# Nanobody design against a Variovorax GIY-YIG nuclease family protein

The target was a GIY-YIG nuclease family protein from Variovorax, possibly just one domain of it. The site combined several strands, their neighbouring loops and one face of a helix, offering both aromatic and acidic side chains. All structures and binding effects described here were predicted by computer, not measured.

Target sequence: MQSIRKYYRTYNESHEGIPGLFYCEVHDGMITRMINSFEHELWWATPSAHNNEQYDFTTRPEFPEADTENLKRDAALTELSLAEFEELWRRATRQP

Starting binder, a 125-residue nanobody: DVQLVESGGGLVQPGGSLRLSCAASGRKNFPFAMGWFRQAPGKEREFVVAIAPRGTTYDAVSLEGRFTISRDNAKNTVYLQINSLRPEDTAVYYCASSNWPISSSYISASSFDYWGQGTLVTVSS

In silico complex, binder last:
């Protein structure tokens, strides 16, 4: 039996309107890892850890699978490969 | 973690205008959209308007453009301007925030993850 993992990237903004990119791992319909990039910095979070006190894991990790194809068609959501996400995660988690 | 607090509700006369505010606090992740819903007595919660990154707005067609959303990033606040008020606009108005992009083709309460307590708008008959 094979677990299903998917990886996505989308545009978002900070509360102050600073452009950024949000990345997530989705495992069986639940977000399990998050990364946000702002101005070349990588902030990451899981349910148990983070690298920045200004960034924390979502309290609503349920992924909206029903909307995914519409969002991809609108170019609001981009699917990533495992390799692309893992490279980014490796960089994010090695930052001091 | 996210707290949304609406304000600005009250009693208004038909034909009048009102501006509601929604202040967000405590968020340590970043919203993709914020929006307004309303619920009249005995009815289901209904989508009104939303604003997404880059200032993109969505509104319910049935409301005929009488409802306008705006955002003040410096105050971490969104506003709902309601014009040409009618008695049927009487409802509790709720602010909502999403953790995920919303689709341009479909918006419902299930598109939003966090909700405020609501603020009552009463339009006298």
């Amino acid at each position: 039996m094979q677990s299903i993992r998917k990886y996505y990237r989308t545009y978002n903004e900070s509360h102050e309107g600073i452009p950024g990119l949000f990345y997530c791992e989705v495992h069986d319909g639940m977000i399990t890892r998050m990364i946000n990039s702002f101005e070349h910095e990588l902030w990451w979070a899981t349910p148990s850890a983070h690298n920045n006190e200004q960034y924390d894991f979502t309290t609503r990790p349920e992924f909206p699978e029903a909307d995914t194809e519409n969002l991809k068609r609108d170019a609001a959501l981009t699917e990533l490969s495992l390799a692309e996400f893992e490279e980014l995660w490796r960089r994010a988690t090695r930052q001091p | 973690d996210v707290q949304l607090v609406e304000s600005g509700g009250g009693l208004v006369q038909p034909g009048g205008s009102l501006r509601l505010s929604c202040a967000a606090s405590g968020r340590k992740n970043f919203p993709f959209a914020m929006g307004w819903f309303r619920q009249a007595p005995g009815k289901e919660r209904e989508f009104v308007v939303a604003i997404a990154p880059r200032g993109t707005t969505y509104d319910a067609v049935s409301l005929e453009g009488r409802f306008t959303i705006s955002r003040d990033n410096a105050k971490n606040t969104v506003y709902l301007q309601i014009n040409s008020l009618r008695p049927e606009d009487t409802a509790v108005y709720y602010c909502a925030s999403s953790n995920w992009p919303i689709s341009s083709s479909y918006i419902s309460a299930s598109s939003f993850d966090y909700w405020g307590q609501g603020t009552l708008v009463t339009v006298s008959s």

Residues are numbered sequentially along each chain, not by an antibody scheme. At the start, the binder's CDR1 lay against target H15 and the aromatics F22, F38, W43 and Y55. CDR2 met target Y11 and E13, while CDR3 reached from F22 and F63 to the helix carrying L71 and D74. Replacements always refer to the binder.

Design 1. P31R/S104R/Y106S changed a CDR1 proline resting on target H15, a CDR3 serine hydrogen-bonded to target D74, and a tyrosine that grazed target D67. It outperformed the starting binder in silico and became the best design so far. The new R31 formed a salt bridge and a backbone-to-backbone hydrogen bond with target E13, and also bonded to the backbone of H15. Binder R104 made a backbone hydrogen bond to target D74, and S106 bonded to target D67. Replacing proline frees a backbone NH, which may have helped, although the three contributions were not separated here.

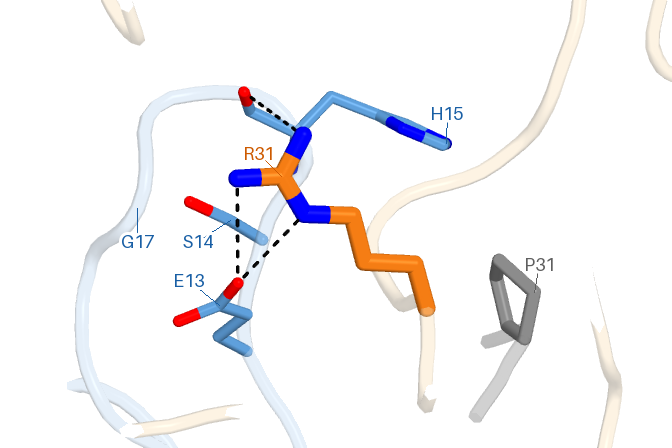
P31R near target E13, S14, H15 and G17, with the old side chain in gray, the new one in orange and target residues in blue. These views use one predicted model apiece and draw its polar contacts as dashes; the text follows the consensus of the predictions, so the two can differ.

Design 2. K28R/S103R/S110A replaced a lysine that engaged target H15 and D56, a serine against target L71, and a serine that brushed target R60. The combination scored below design 1. Binder R103 gained a salt bridge with target D67, but S106 lost its bond to that residue, and neither R28 nor A110 kept a stable contact. The new charge pair may not have repaid these losses.

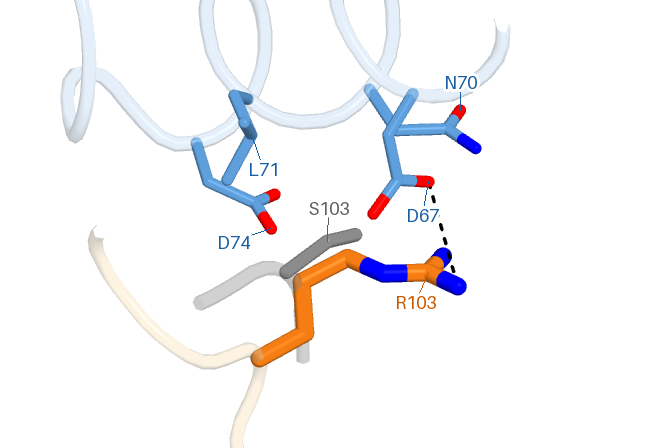
S103R beside target D67, N70, L71 and D74.

Design 3. R31Q, again made on design 1, exchanged the arginine that bonded to target E13 and H15. It was predicted to be tolerated, with no clear change, and was not carried forward. Glutamine kept the backbone pairing and the packing, and made a hydrogen bond to target E13 in place of the salt bridge. A positive charge therefore seemed dispensable here.

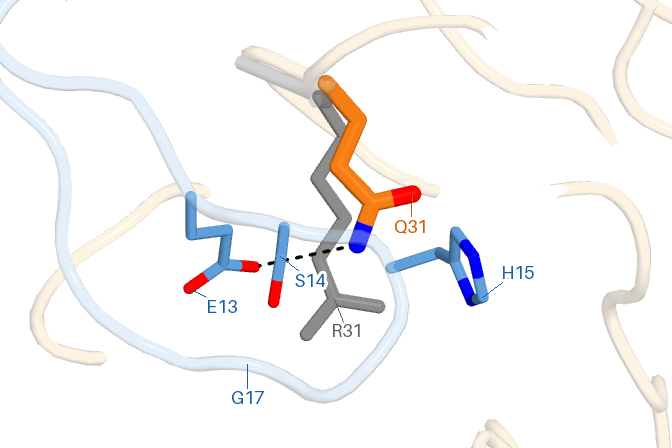
R31Q with target E13, S14, H15 and G17.

Design 4. R27G/K28R/P53L altered an arginine lying on target H15, the lysine paired with target D56, and a CDR2 proline against target Y11, N12 and E13. It was predicted to destabilize the complex strongly relative to design 1. The binder shifted, and its R28 moved to target F38, W43 and E39, while F30 lost target Y55 and R31 lost its packing on target E13. The rearrangement of CDR1 was a plausible cause, but it could not be assigned to one replacement.

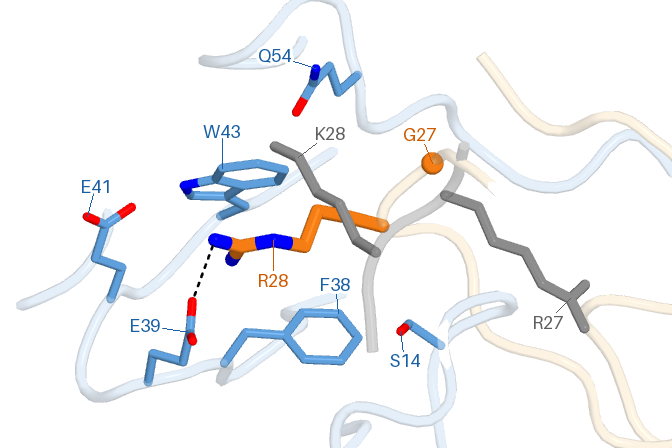
K28R and R27G near target S14, F38, E39, E41, W43 and Q54, with the old binder laid onto the new pose.

Design 5. S105G removed a CDR3 hydroxyl that hydrogen-bonded to target N70. It scored far above design 1 and became the best design so far, retaining the three earlier replacements. The glycine had no lasting contact of its own. Elsewhere, binder N29 gained backbone bonds with target Q54 and D56, and V2 settled on target H15. Local contacts did not explain the gain; glycine's backbone freedom may have let the binder seat better.

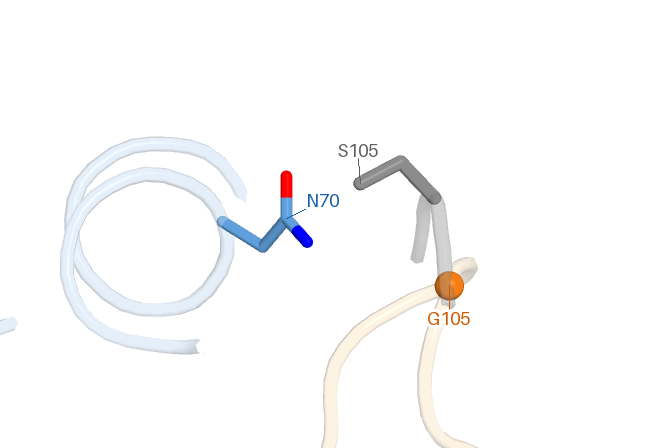
S105G next to target N70.

Design 6. F30E/S103R/Y114D changed a phenylalanine nestled among target F38, W43 and Y55, a serine bonded to target D67, and a tyrosine on target H15. It underperformed design 5 by a wide margin in silico, and no reliable binding arrangement emerged. A carboxylate would be poorly suited to the aromatic surroundings of position 30, though any of the three could have contributed.

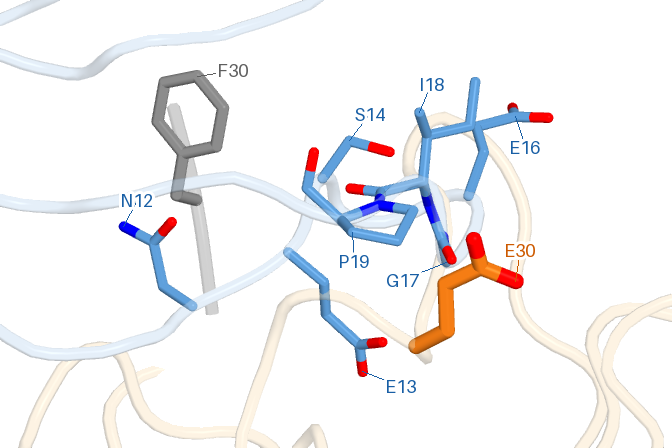
F30E near target N12, E13, S14, E16, G17, I18 and P19, with the variant laid onto the earlier design's pose.

Design 7. P53Y/Y58K/R104G replaced the proline on target N12 and E13, along with a tyrosine and an arginine that both held target D74. The set was predicted to be very damaging compared with design 5. Binder Y53 added packing on target Y11, but K58 and G104 made no persistent contacts. Losing both partners of target D74 probably outweighed that addition.

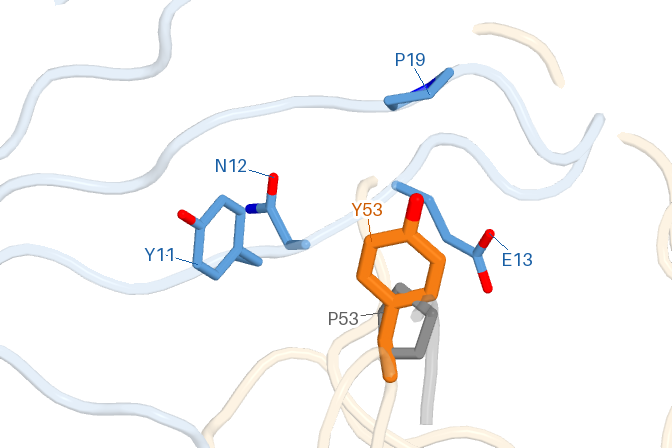
P53Y against target Y11, N12, E13 and P19.

Design 8. F30M changed only the phenylalanine that spanned target N12 to S14, N36, F38, W43 and Y55. It scored far below design 5. Methionine kept most of these neighbours but lost target W43 and Y55. Hydrophobic character alone appeared insufficient, since a flexible chain cannot offer the flat face of a ring.

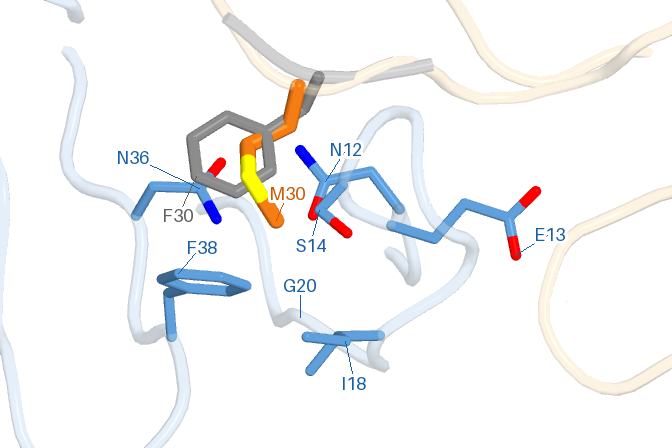
F30M among target N12, E13, S14, I18, G20, N36 and F38.

Design 9. F30W/R54L/P101K replaced the same phenylalanine, an arginine resting on target Y11, and a proline at the fringe of target T10, L71 and A75. Against design 5, it was predicted to destabilize the complex severely. The binder could not be placed with confidence. Tryptophan may have been too large for the pocket, but the other two replacements left this unresolved.

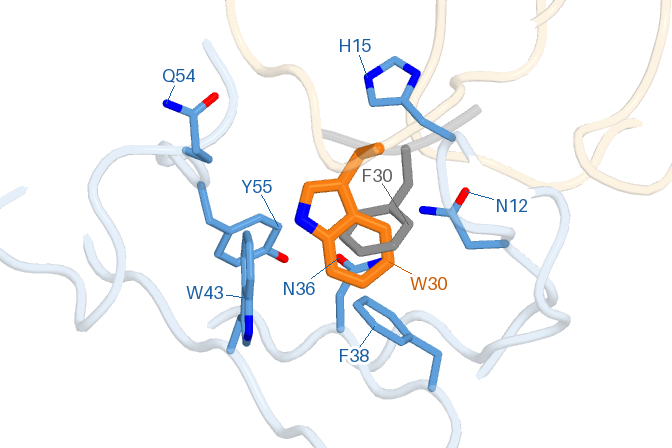
F30W with target N12, H15, N36, F38, W43, Q54 and Y55.

Design 10. N99L exchanged a CDR3 asparagine that only skimmed target H15. In silico it greatly underperformed design 5. Leucine made marginal contact with target T58, T59 and R60, while the binder lost hydrogen bonds from N29 to target D56 and from Y58 to target D74. Direct contacts explained little, and the asparagine may have supported the loop's shape.

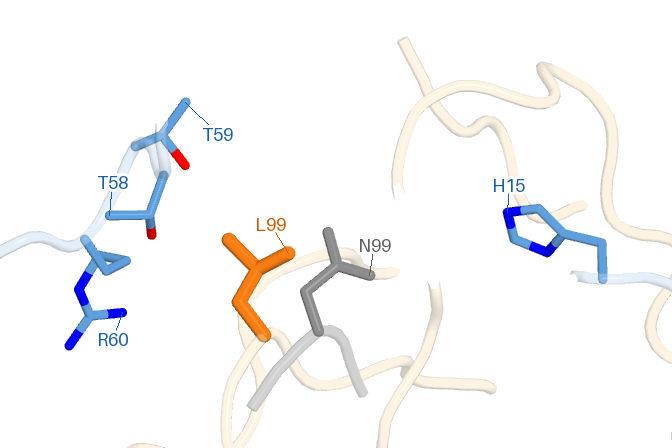
L99 from the N99L replacement near target H15, T58, T59 and R60.

Design 11. F32L replaced the CDR1 phenylalanine lying across target T10, N12 and F22. The prediction was for heavy damage relative to design 5. Of those residues, leucine reached only N12. The shorter side chain probably left this strand surface uncovered and gave up aromatic packing with target F22.

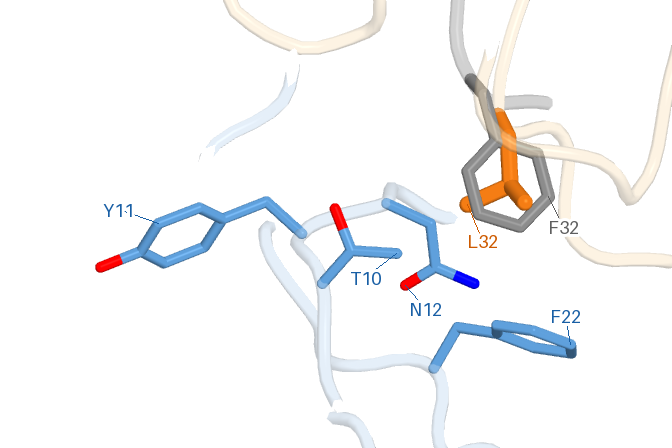
F32L beside target T10, Y11, N12 and F22.

Design 12. Y58K, this time alone, replaced the tyrosine that packed against target D74 and bonded to its backbone. It too fell far below design 5. Lysine found no stable partner despite the nearby acid, and binder K28 lost its bonds to target H15 and D56. The ring and hydroxyl apparently provided a fit that an opposite charge could not.

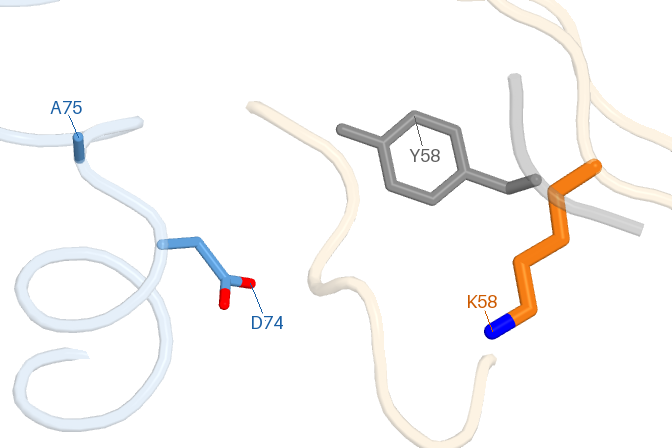
Y58K near target D74 and A75.

Design 13. R31E/S106D/Y114R changed the arginine paired with target E13, the serine bonded to target D67, and the tyrosine on target H15. It was predicted to be much less stable as a complex than design 5. Binder E31 kept the backbone pairing with target E13 but lost the salt bridge, D106 sat close to the like-charged target D67, and R114 made no steady contact. Repulsion from the acidic target was a likely contributor.

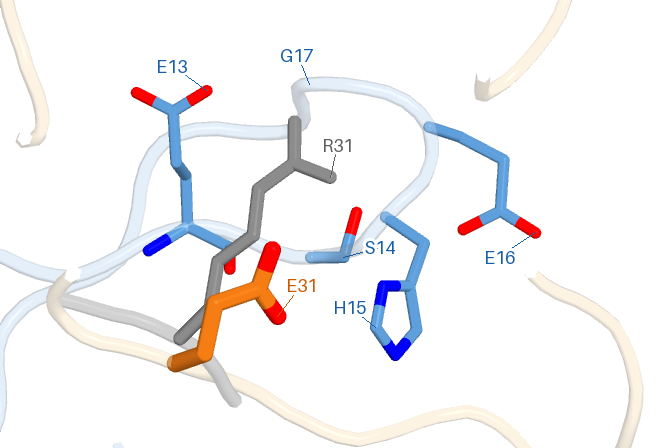
R31E with target E13, S14, H15, E16 and G17.

Design 14. P101K isolated the change to the proline that lightly touched target T10, L71 and A75. Design 5 outperformed it substantially in silico. Lysine merely grazed target F63, while binder S103 and R104 each lost a contact with target D74. The proline may have mattered more for holding CDR3 in shape than for touching the target.

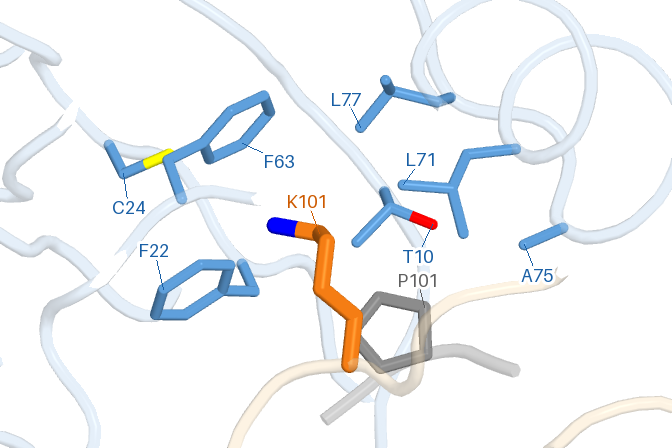
P101K among target T10, F22, C24, F63, L71, A75 and L77.

Design 15. G26R put a side chain on a CDR1 glycine at the edge of target H15 and E16. It was predicted to be highly damaging compared with design 5. Arginine made no lasting contact, and the binder lost bonds from N29 to target D56 and from N76 to target H15. The loop may have depended on a backbone conformation that favors glycine.

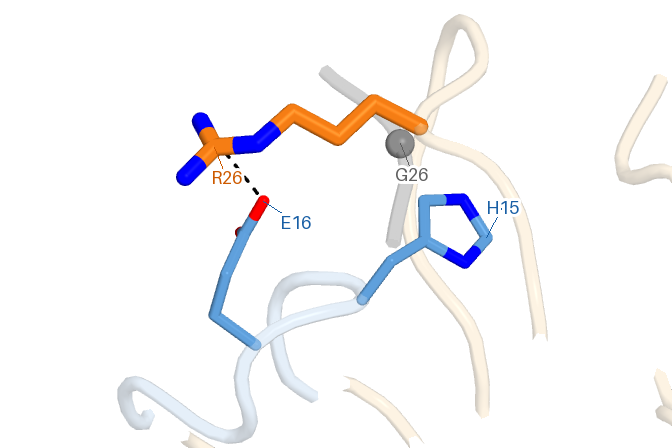
G26R next to target H15 and E16.

Design 16. F32L/P53Y/S97G replaced the phenylalanine on target T10, N12 and F22, the proline on target N12 and E13, and a serine just reaching target H15. It scored far below design 5 and yielded no dependable model of the complex. F32L had been costly alone and could account for much of this, leaving the other two effects unknown.

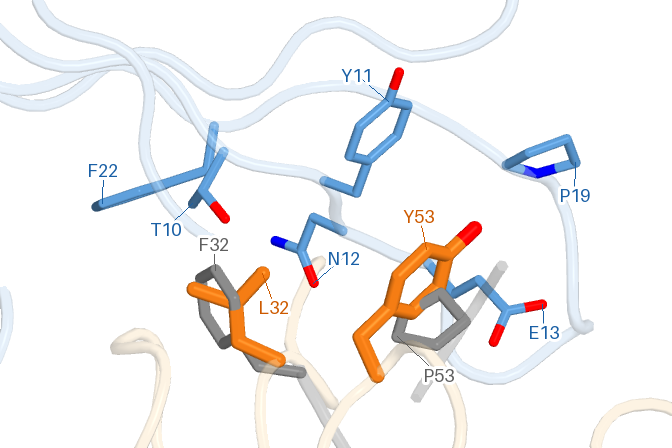
F32L and P53Y near target T10, Y11, N12, E13, P19 and F22.

Design 17. R31P restored the starting proline in place of the arginine bonded to target E13 and H15. It was predicted to destabilize the complex greatly relative to design 5. Proline packed on target S14 and H15 but made none of the arginine's polar bonds. Since glutamine had been tolerated, the missing backbone NH and side-chain hydrogen bonding probably mattered more than the missing charge.

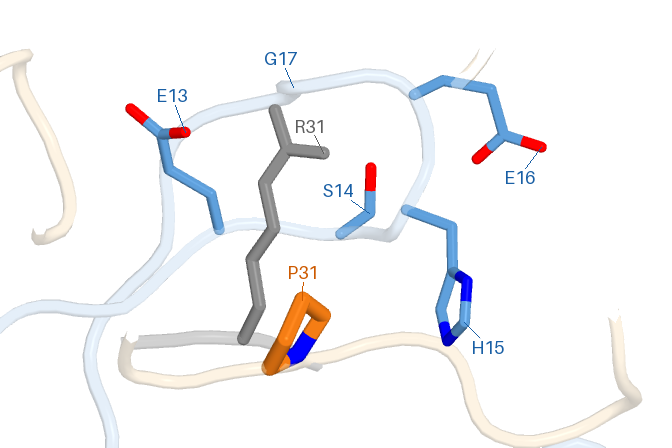
R31P against target E13, S14, H15, E16 and G17.

Design 18. G26F/P101K/S106P changed the glycine bordering target H15 and E16, the proline near target T10, L71 and A75, and the serine bonded to target D67. It badly underperformed design 5 in silico, with no trustworthy placement of the binder. P101K had already been damaging alone, and the other replacements may have strained their loops further.

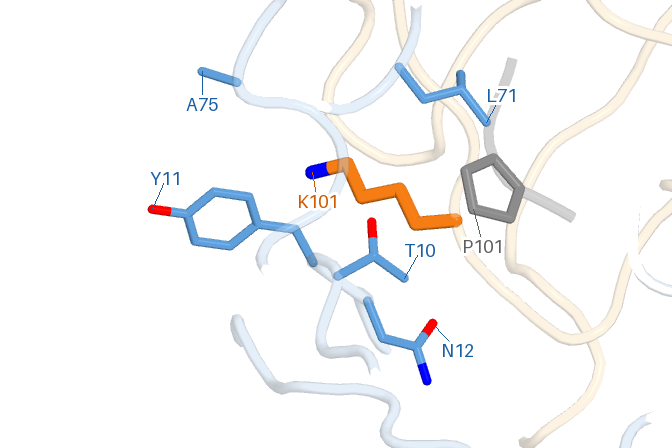
P101K with target T10, Y11, N12, L71 and A75.

The best design overall was design 5, carrying P31R/S104R/S105G/Y106S. It scored far above the starting binder, and its interface was predicted with confidence.

Final sequence: DVQLVESGGGLVQPGGSLRLSCAASGRKNFRFAMGWFRQAPGKEREFVVAIAPRGTTYDAVSLEGRFTISRDNAKNTVYLQINSLRPEDTAVYYCASSNWPISRGSISASSFDYWGQGTLVTVSS

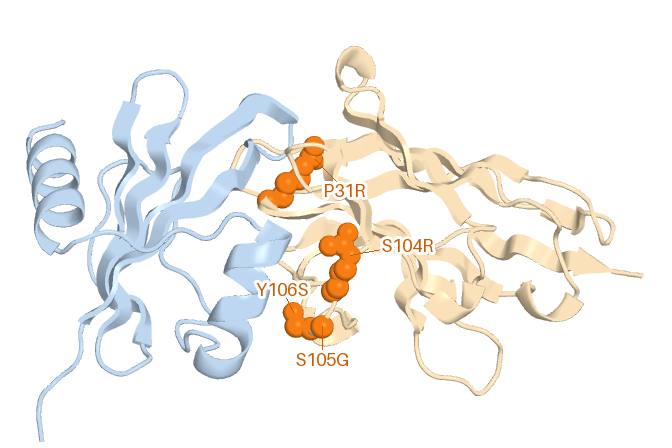
The whole final complex, with the target in pale blue, the binder in pale orange and side chains that differ from the start as orange spheres.

For this target, the predictions favored phenylalanine at binder position 30, against target F38, W43 and Y55, and at position 32, against target F22. Between them, position 31 suited a hydrogen-bonding residue such as arginine or glutamine, with a backbone free to pair with target E13. On the helix, they favored binder Y58 at target D74 and glycine at position 105. Binder R104 and S106 met target D74 and D67, but their separate value was not established. Binder W100 covered target F22, I31, F63 and P64 and was never varied.

The predictions also favored keeping binder G26, N99 and P101 despite their sparse contacts. They argued against aliphatic substitutes for the two phenylalanines, proline at position 31 and lysine at position 58. Less directly, they discouraged placing acids near target E13 and D67.